Scientist: The target is a flavin reductase from Lactobacillaceae, with this sequence: MTLHLVGLVGNNAPKSYNRDLLKYLQTHFADQVQLDIAEISDIPLFNEANLETVPASVTKLADQLTAADGIIIATAEYDHAIPAALKSAIEWLSTVAHPFTTKPVMIVGASLGVQGTARAQDNLRQILNSPGVNAFVMPGYEFLLSNAPQQFDENGQLTNEKTIGFLNECFDHYQKFVADNLEDLKLVRQA

The starting minibinder is: RFYGLSPEQFMELSIRQLARAYKYKTGRPLSDDRLDEIRRRFDDSSDSDDDLIALYNYIMREILR

The predicted pose of the binder on its target:
Amino acid sequence: MTLHLVGLVGNNAPKSYNRDLLKYLQTHFADQVQLDIAEISDIPLFNEANLETVPASVTKLADQLTAADGIIIATAEYDHAIPAALKSAIEWLSTVAHPFTTKPVMIVGASLGVQGTARAQDNLRQILNSPGVNAFVMPGYEFLLSNAPQQFDENGQLTNEKTIGFLNECFDHYQKFVADNLEDLKLVRQA
Amino acid sequence: RFYGLSPEQFMELSIRQLARAYKYKTGRPLSDDRLDEIRRRFDDSSDSDDDLIALYNYIMREILR
């Protein structure tokens, strides 16, 4: 059975190295998994006053994430944290549908500078562990891509062999993490 | 869909996930004694999904600390 993963682009900028990172995974592992890429650019700012009129874009994203066997979140780092757009999308999702609850999640990130989104990833782990979100985040295998503009060639391909090797190692472990969770879920449902 | 689970099924999945997270972090399985303790804590908790989720997150912080 082929795993169905959804990669969430963790910023809403038109040009996003985090989208490029997810596209690399989508293409490179296409013979092993189905990885669909989801955007947050059409998710309006969360406002609890608007819960009776949930935007269609939120419902669509929630349904897509709910159907996935696992989620990959590729986050940018703005001011040592995840982008406001990503936080707002998570607030909608954790209020209306809970697609992250018990869902396997892998966090990756690409930054323009040297930090590789390390602080944003710590921030995101705290958010995903909150009761309203309750994601099953894979421990370890933290992938941080520093100096993102220099890491991709003109065709959007990663060029550094050590970086590629580690990303592939992280993703191989994540595939097993997701598959193991599906098996546990199957056993629990049979009981 | 994970929300299609009964409270008992959600508790059992939660315990399996806690054990798996521990093994991923440490390379070692949770001991049977620790699993028994975790199961007792879930057995003593409320049936509400919010309470089960809160306990899951609390224990996850303990084992991944």

All structures and binding effects here come from computation rather than measurement.

What happens on mutating the binder's tyrosine 56 to arginine, in helix 3?

Colleague: That is predicted to strengthen binding. The tyrosine lies against target Asn134, whereas the arginine reaches target Thr102, and binder Asn57 gains contact with target Pro131. A flexible, positive side chain may suit this polar spot better than a ring. This mutant becomes the working design.

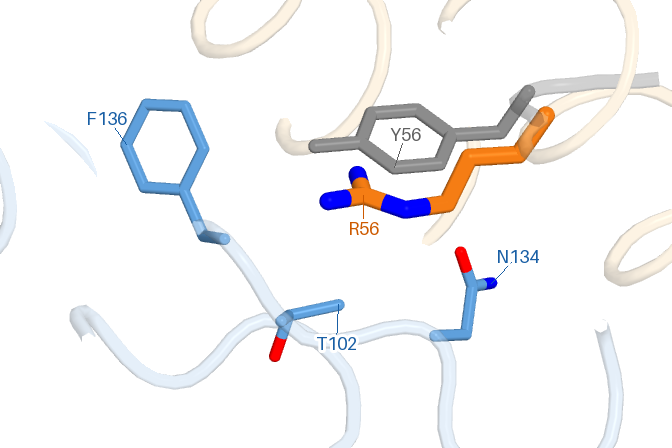
Tyrosine 56 to arginine, with the old side chain in gray, the new one in orange, and target Thr102, Asn134 and Phe136 in blue. Only one of the repeated predictions is pictured each time, with dashes for its possible hydrogen bonds; the text goes by what most predictions agree on, which may be fewer bonds.

Scientist: Building on that, what about arginine 1 to glycine, in the opening loop?

Colleague: Predicted binding is essentially unchanged. Neither residue makes lasting contact with the target in these structures, and the working design keeps Arg1.

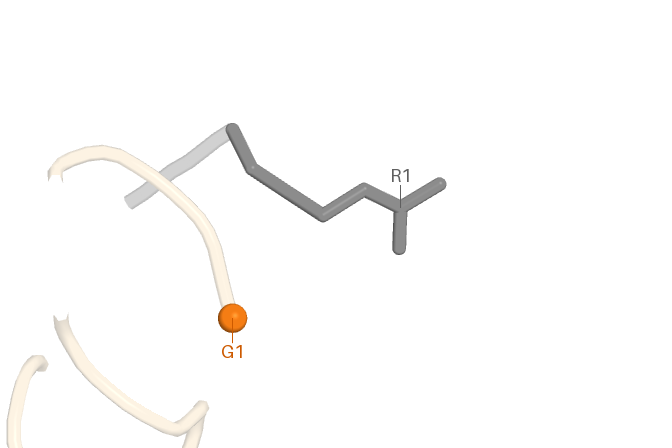
Arginine 1 to glycine, with the old binder laid onto the new pose and no target residue near enough to draw.

Scientist: Suppose we combine glutamine 9 to tyrosine and alanine 21 to valine in helix 1 with arginine 61 to threonine in helix 3.

Colleague: Predicted binding is much weaker, so all three are dropped. Locally they look harmless: Tyr9 keeps target Val188 and adds Arg189, Val21 settles against target Phe136, and Thr61 hydrogen-bonds to target Asn129. Elsewhere, though, binder Leu5 loses target Arg189, and binder Tyr24 loses target Met138 and Tyr141. The added bulk may shift helix 1, but no single mutation can be blamed.

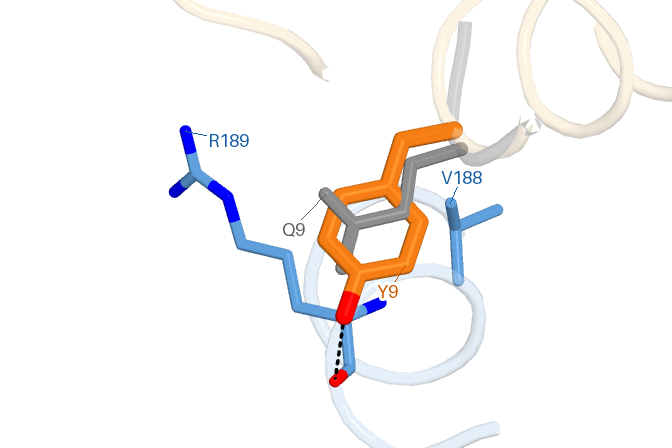
Glutamine 9 to tyrosine, beside target Val188 and Arg189.

Scientist: How about arginine 16 to glutamate in helix 1, with isoleucine 53 to arginine and asparagine 57 to serine in helix 3?

Colleague: This mutant is expected to reduce affinity sharply and is set aside. It cannot be placed reliably on the target, so only the old contacts offer clues. Arg16 forms a salt bridge with target Asp184, which a glutamate would probably repel. Ile53 rests on target Pro131 and Asn134, and Asn57 hydrogen-bonds to the backbone of target Asn129. Disturbing any of these could contribute.

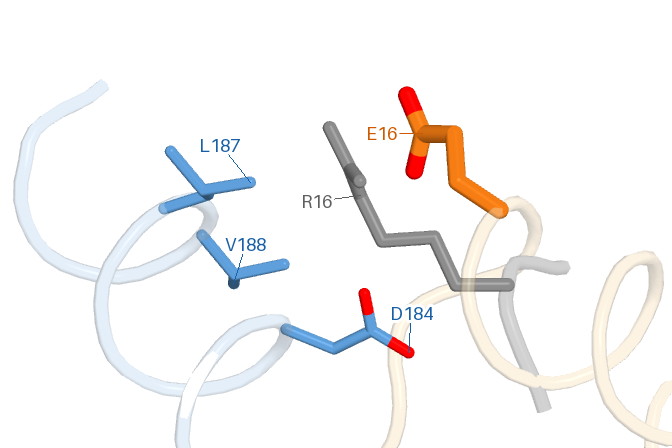
Arginine 16 to glutamate, with the mutant laid onto the earlier design's pose near target Asp184, Leu187 and Val188.

Scientist: And leucine 13 to tyrosine and tyrosine 24 to phenylalanine, both in helix 1, plus asparagine 57 to aspartate?

Colleague: Together they are predicted to diminish binding greatly, and none is kept. Tyr13 retains the leucine's contacts with target Thr102 and Leu185, adding Val188 and a hydrogen bond to Asn181. Phe24 holds the same patch as before and adds target His173. Asp57, however, loses the hydrogen bond to the backbone of target Asn129. Aspartate cannot donate such a bond as asparagine can, which is a plausible cause, though not an isolated one.

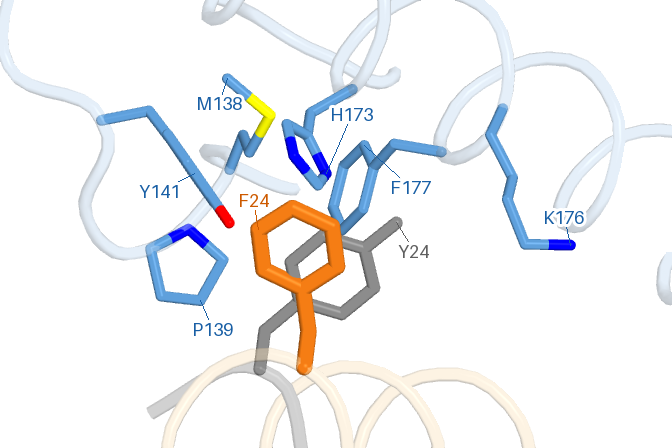
Tyrosine 24 to phenylalanine, among target Met138, Pro139, Tyr141, His173 and Phe177.

Scientist: Within helix 1, what do glutamate 12 to phenylalanine, leucine 13 to phenylalanine and glutamine 17 to valine do?

Colleague: They are predicted to weaken binding severely, so the working design stands. Phe12 touches target Val188 as the glutamate does, and Phe13 spreads further along that target helix. Val17 still meets target Thr102 and Phe136, but lacks the glutamine's hydrogen bonds to the Thr102 backbone and Asn181. Binder Tyr3 also moves from target His98 and Thr101 to Thr102 and Leu185. Extra nonpolar contact may be a poor substitute for the glutamine's bonds.

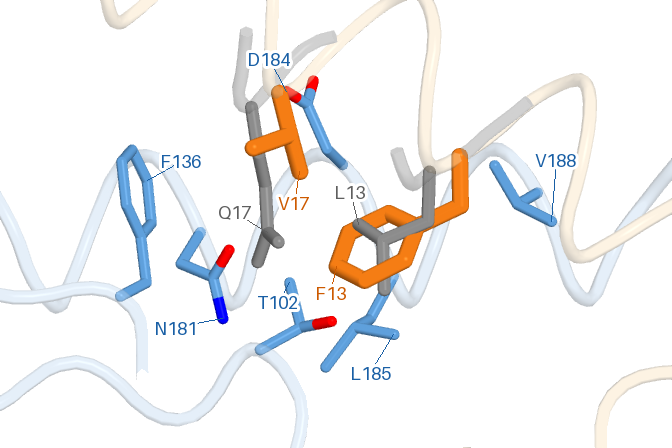
Leucine 13 to phenylalanine and glutamine 17 to valine, facing target Thr102, Phe136, Asn181 and Leu185.

Scientist: What does tyrosine 24 to histidine do alone?

Colleague: It leaves predicted binding about the same. Like the tyrosine, histidine lies against target Met138, Pro139, Tyr141 and Phe177. It adds a hydrogen bond to the Pro139 backbone without evident benefit, so Tyr24 stays.

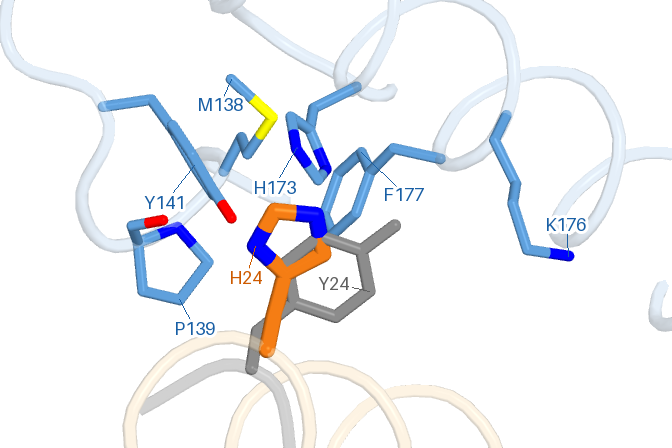
Tyrosine 24 to histidine, with target Met138, Pro139, Tyr141 and Phe177.

Scientist: And arginine 20 to leucine, a turn earlier on that helix?

Colleague: Expected affinity hardly moves. The arginine's salt bridges to target Asp180 and Asp184 disappear, while leucine nestles against target Phe136, Phe177, Asp180 and Asn181. Binder Ala21 gains contact with target Phe136 and Pro139, although binder Tyr24 loses much of its patch. New nonpolar packing may offset the losses. Arg20 is retained.

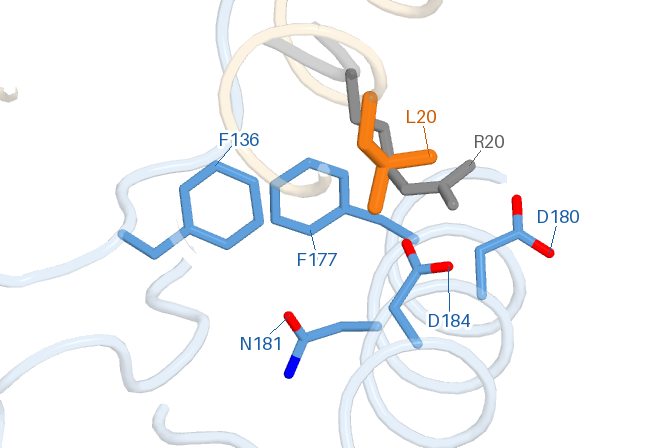
Arginine 20 to leucine, near target Phe136, Phe177, Asp180, Asn181 and Asp184.

Scientist: What if we change tyrosine 24 to methionine?

Colleague: Predicted binding is similar, and the working design keeps tyrosine. Methionine covers the same target residues, Met138, Pro139, Tyr141 and Phe177, which suggests that this largely hydrophobic patch does not require an aromatic partner.

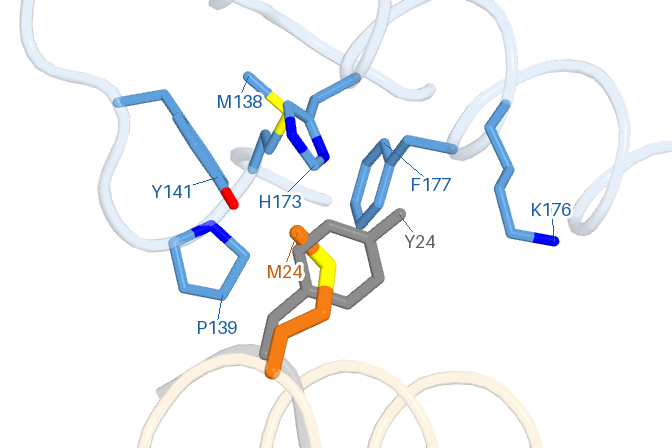
Tyrosine 24 to methionine, against target Met138, Pro139, Tyr141 and Phe177.

Scientist: Back in helix 3, how does arginine 56 to lysine fare?

Colleague: There is little change in predicted binding, so Arg56 remains. Lysine only grazes target Thr102 and Asn134, giving up the arginine's firmer contact with Thr102. That contact is therefore unlikely to explain the earlier gain by itself. The shared positive charge, or simply removing the tyrosine, may matter more.

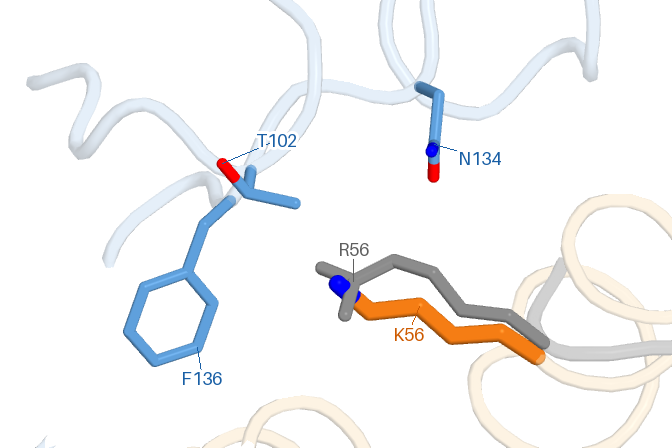
Arginine 56 to lysine, near target Thr102, Asn134 and Phe136.

Scientist: Take glutamate 12 to tyrosine, glutamine 17 to tyrosine and arginine 56 to valine together. What follows?

Colleague: Predicted binding is far weaker, and the mutant is discarded. Tyr12 stays on target Val188, while Val56 leaves target Thr102 and scarcely reaches Asn134. Tyr17 abandons the hydrogen bonds to target Thr102 and Asn181, lying against Phe136 and Phe177 and bonding to the Val137 backbone instead. Binder Arg20 also loses its salt bridge to target Asp180. Position 17 is again a suspect, though the other mutations may contribute.

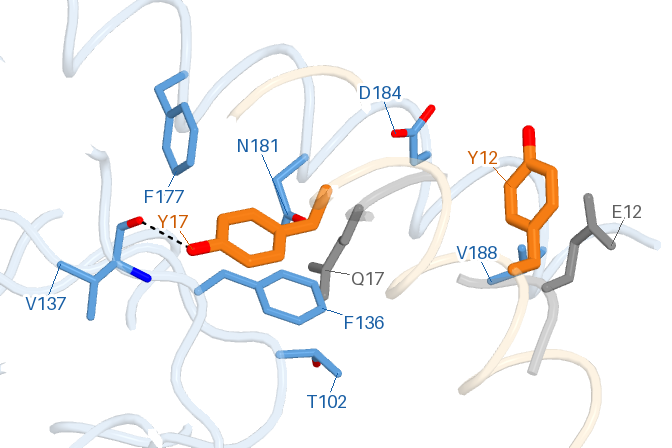
Glutamine 17 to tyrosine and glutamate 12 to tyrosine, with target Thr102, Phe136, Val137, Phe177, Asn181 and Val188.

Scientist: What about glutamine 9 to tyrosine, glutamine 17 to asparagine and arginine 61 to serine?

Colleague: That combination is expected to reduce affinity greatly and is not carried forward. No dependable bound arrangement emerges, so the new contacts are unknown. In the working design, Gln9 touches target Val188 and Arg61 only brushes target Asn129. Asparagine keeps the amide of Gln17 but is a carbon shorter, perhaps too short to link target Thr102 and Asn181.

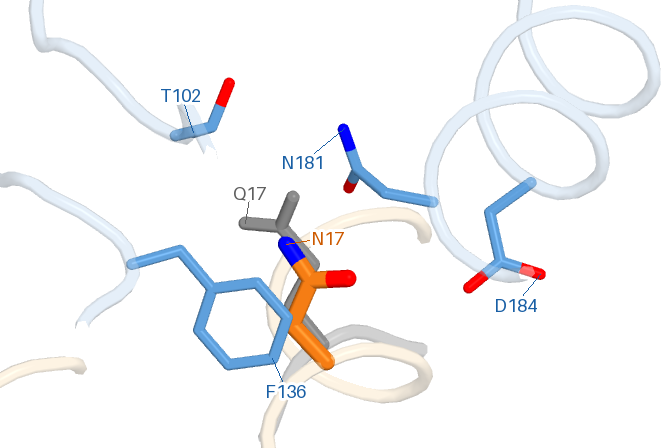
Glutamine 17 to asparagine, near target Thr102, Phe136, Asn181 and Asp184.

Scientist: And leucine 5 to tyrosine in the opening loop, with alanine 21 to methionine and arginine 56 to lysine?

Colleague: These are predicted to weaken binding substantially, so none is adopted. Position 5 trades target Arg189 for Leu185, and Met21 presses on target Phe136 and Pro139, which alanine hardly reaches. Meanwhile binder Met60 loses target Phe136, and binder Asn57 loses target Pro131. Lys56 again makes only glancing contact. Since it is tolerated alone, suspicion falls on the larger residues at 5 and 21, or on the combination.

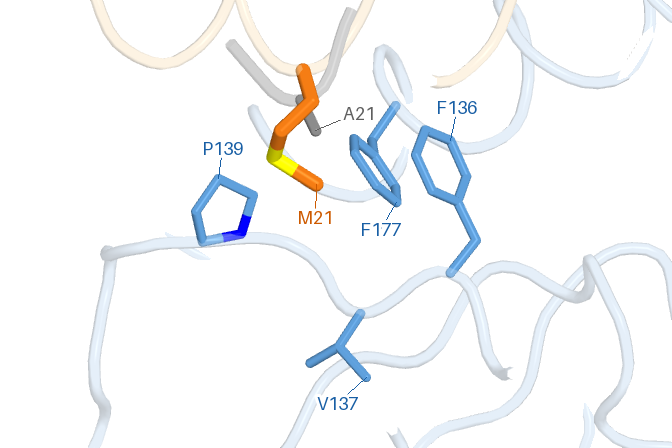
Alanine 21 to methionine, beside target Phe136, Val137, Pro139 and Phe177.

Scientist: What comes of tyrosine 3 to glycine in that loop, with isoleucine 53 to leucine and asparagine 57 to serine?

Colleague: This mutant is predicted to boost binding and becomes the working design. Gly3 gives up the tyrosine's contacts with target His98 and Thr101. In place of the isoleucine's packing, Leu53 hydrogen-bonds through its backbone to target Asn134. Ser57 preserves the contact with target Pro131 and the bond to the Asn129 backbone, and its own backbone now bonds to Asn129 too. Binder Arg56 also gains a bond to the backbone of target Asn134. Helix 3 may be seating more closely, but the credit belongs to the mutations as a set.

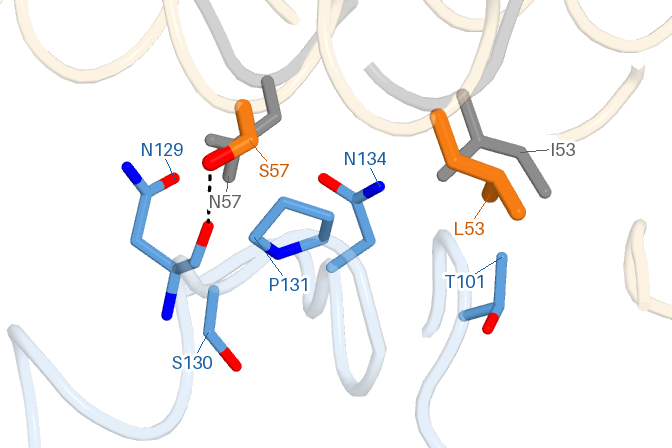
Asparagine 57 to serine and isoleucine 53 to leucine, along target Asn129, Ser130, Pro131 and Asn134.

Scientist: From there, what does glutamine 17 to tryptophan do?

Colleague: Predicted binding is much weaker, so Gln17 stays. Tryptophan lies against target Phe136, Val137 and Phe177 but forfeits the hydrogen bonds to Thr102 and Asn181. Binder Arg20 loses target Phe136 and its salt bridge to Asp180, and binder Arg16 loses target Leu187. Here the loss traces to a single mutation, probably because the large ring both removes polar bonds and displaces its neighbors.

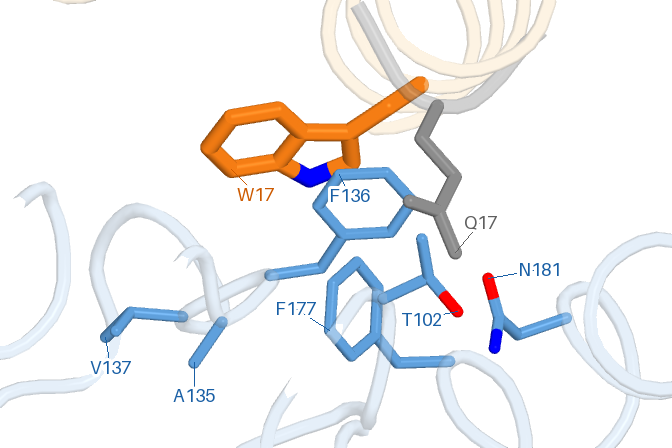
Glutamine 17 to tryptophan, among target Thr102, Phe136, Val137, Phe177 and Asn181.

Scientist: Which design comes out best overall?

Colleague: The one carrying tyrosine 3 to glycine, isoleucine 53 to leucine, tyrosine 56 to arginine and asparagine 57 to serine. Its predicted binding is far stronger than the starting design's, and its interface is modelled with confidence.

Its sequence is: RFGGLSPEQFMELSIRQLARAYKYKTGRPLSDDRLDEIRRRFDDSSDSDDDLLALRSYIMREILR

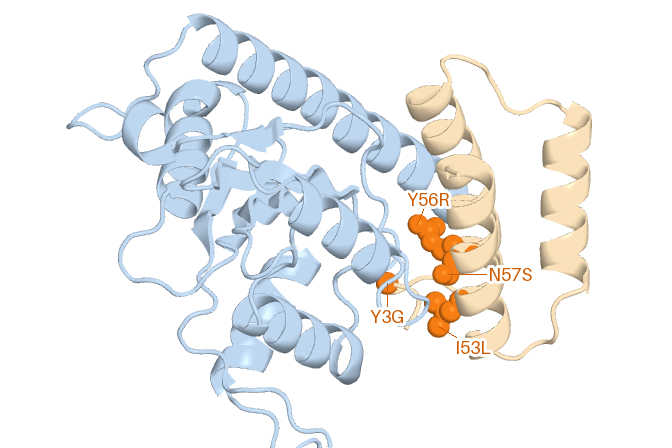
The whole final complex, with the target pale blue, the binder pale orange, and side chains that differ from the start as orange spheres.

Scientist: So what does this target want from a binder?

Colleague: On helix 1, the predictions favor glutamine at 17, hydrogen-bonding to the target's Thr102 backbone and Asn181. Every mutant replacing it fares far worse, although only tryptophan is tested alone. Around it, binder Phe10 and Leu13 supply nonpolar contact with target Thr102, while binder Arg16 and Arg20 pair with the acidic patch of target Asp180 and Asp184. Leucine serves about equally at 20, and tyrosine, histidine or methionine at 24 can cover the patch around target Pro139 and Phe177.

On helix 3, they favor arginine or lysine at 56. They also favor Leu53 and Ser57, introduced together with Gly3, which hydrogen-bond to target Asn134 and Asn129 respectively.

They argue most clearly against a bulky ring at 17. More tentatively, since these appear only in combinations, they discourage acidic residues at 16 or 57 and enlarging Ala21. Across these mutants, added bulk does not improve predicted binding when it comes with the loss of existing hydrogen bonds.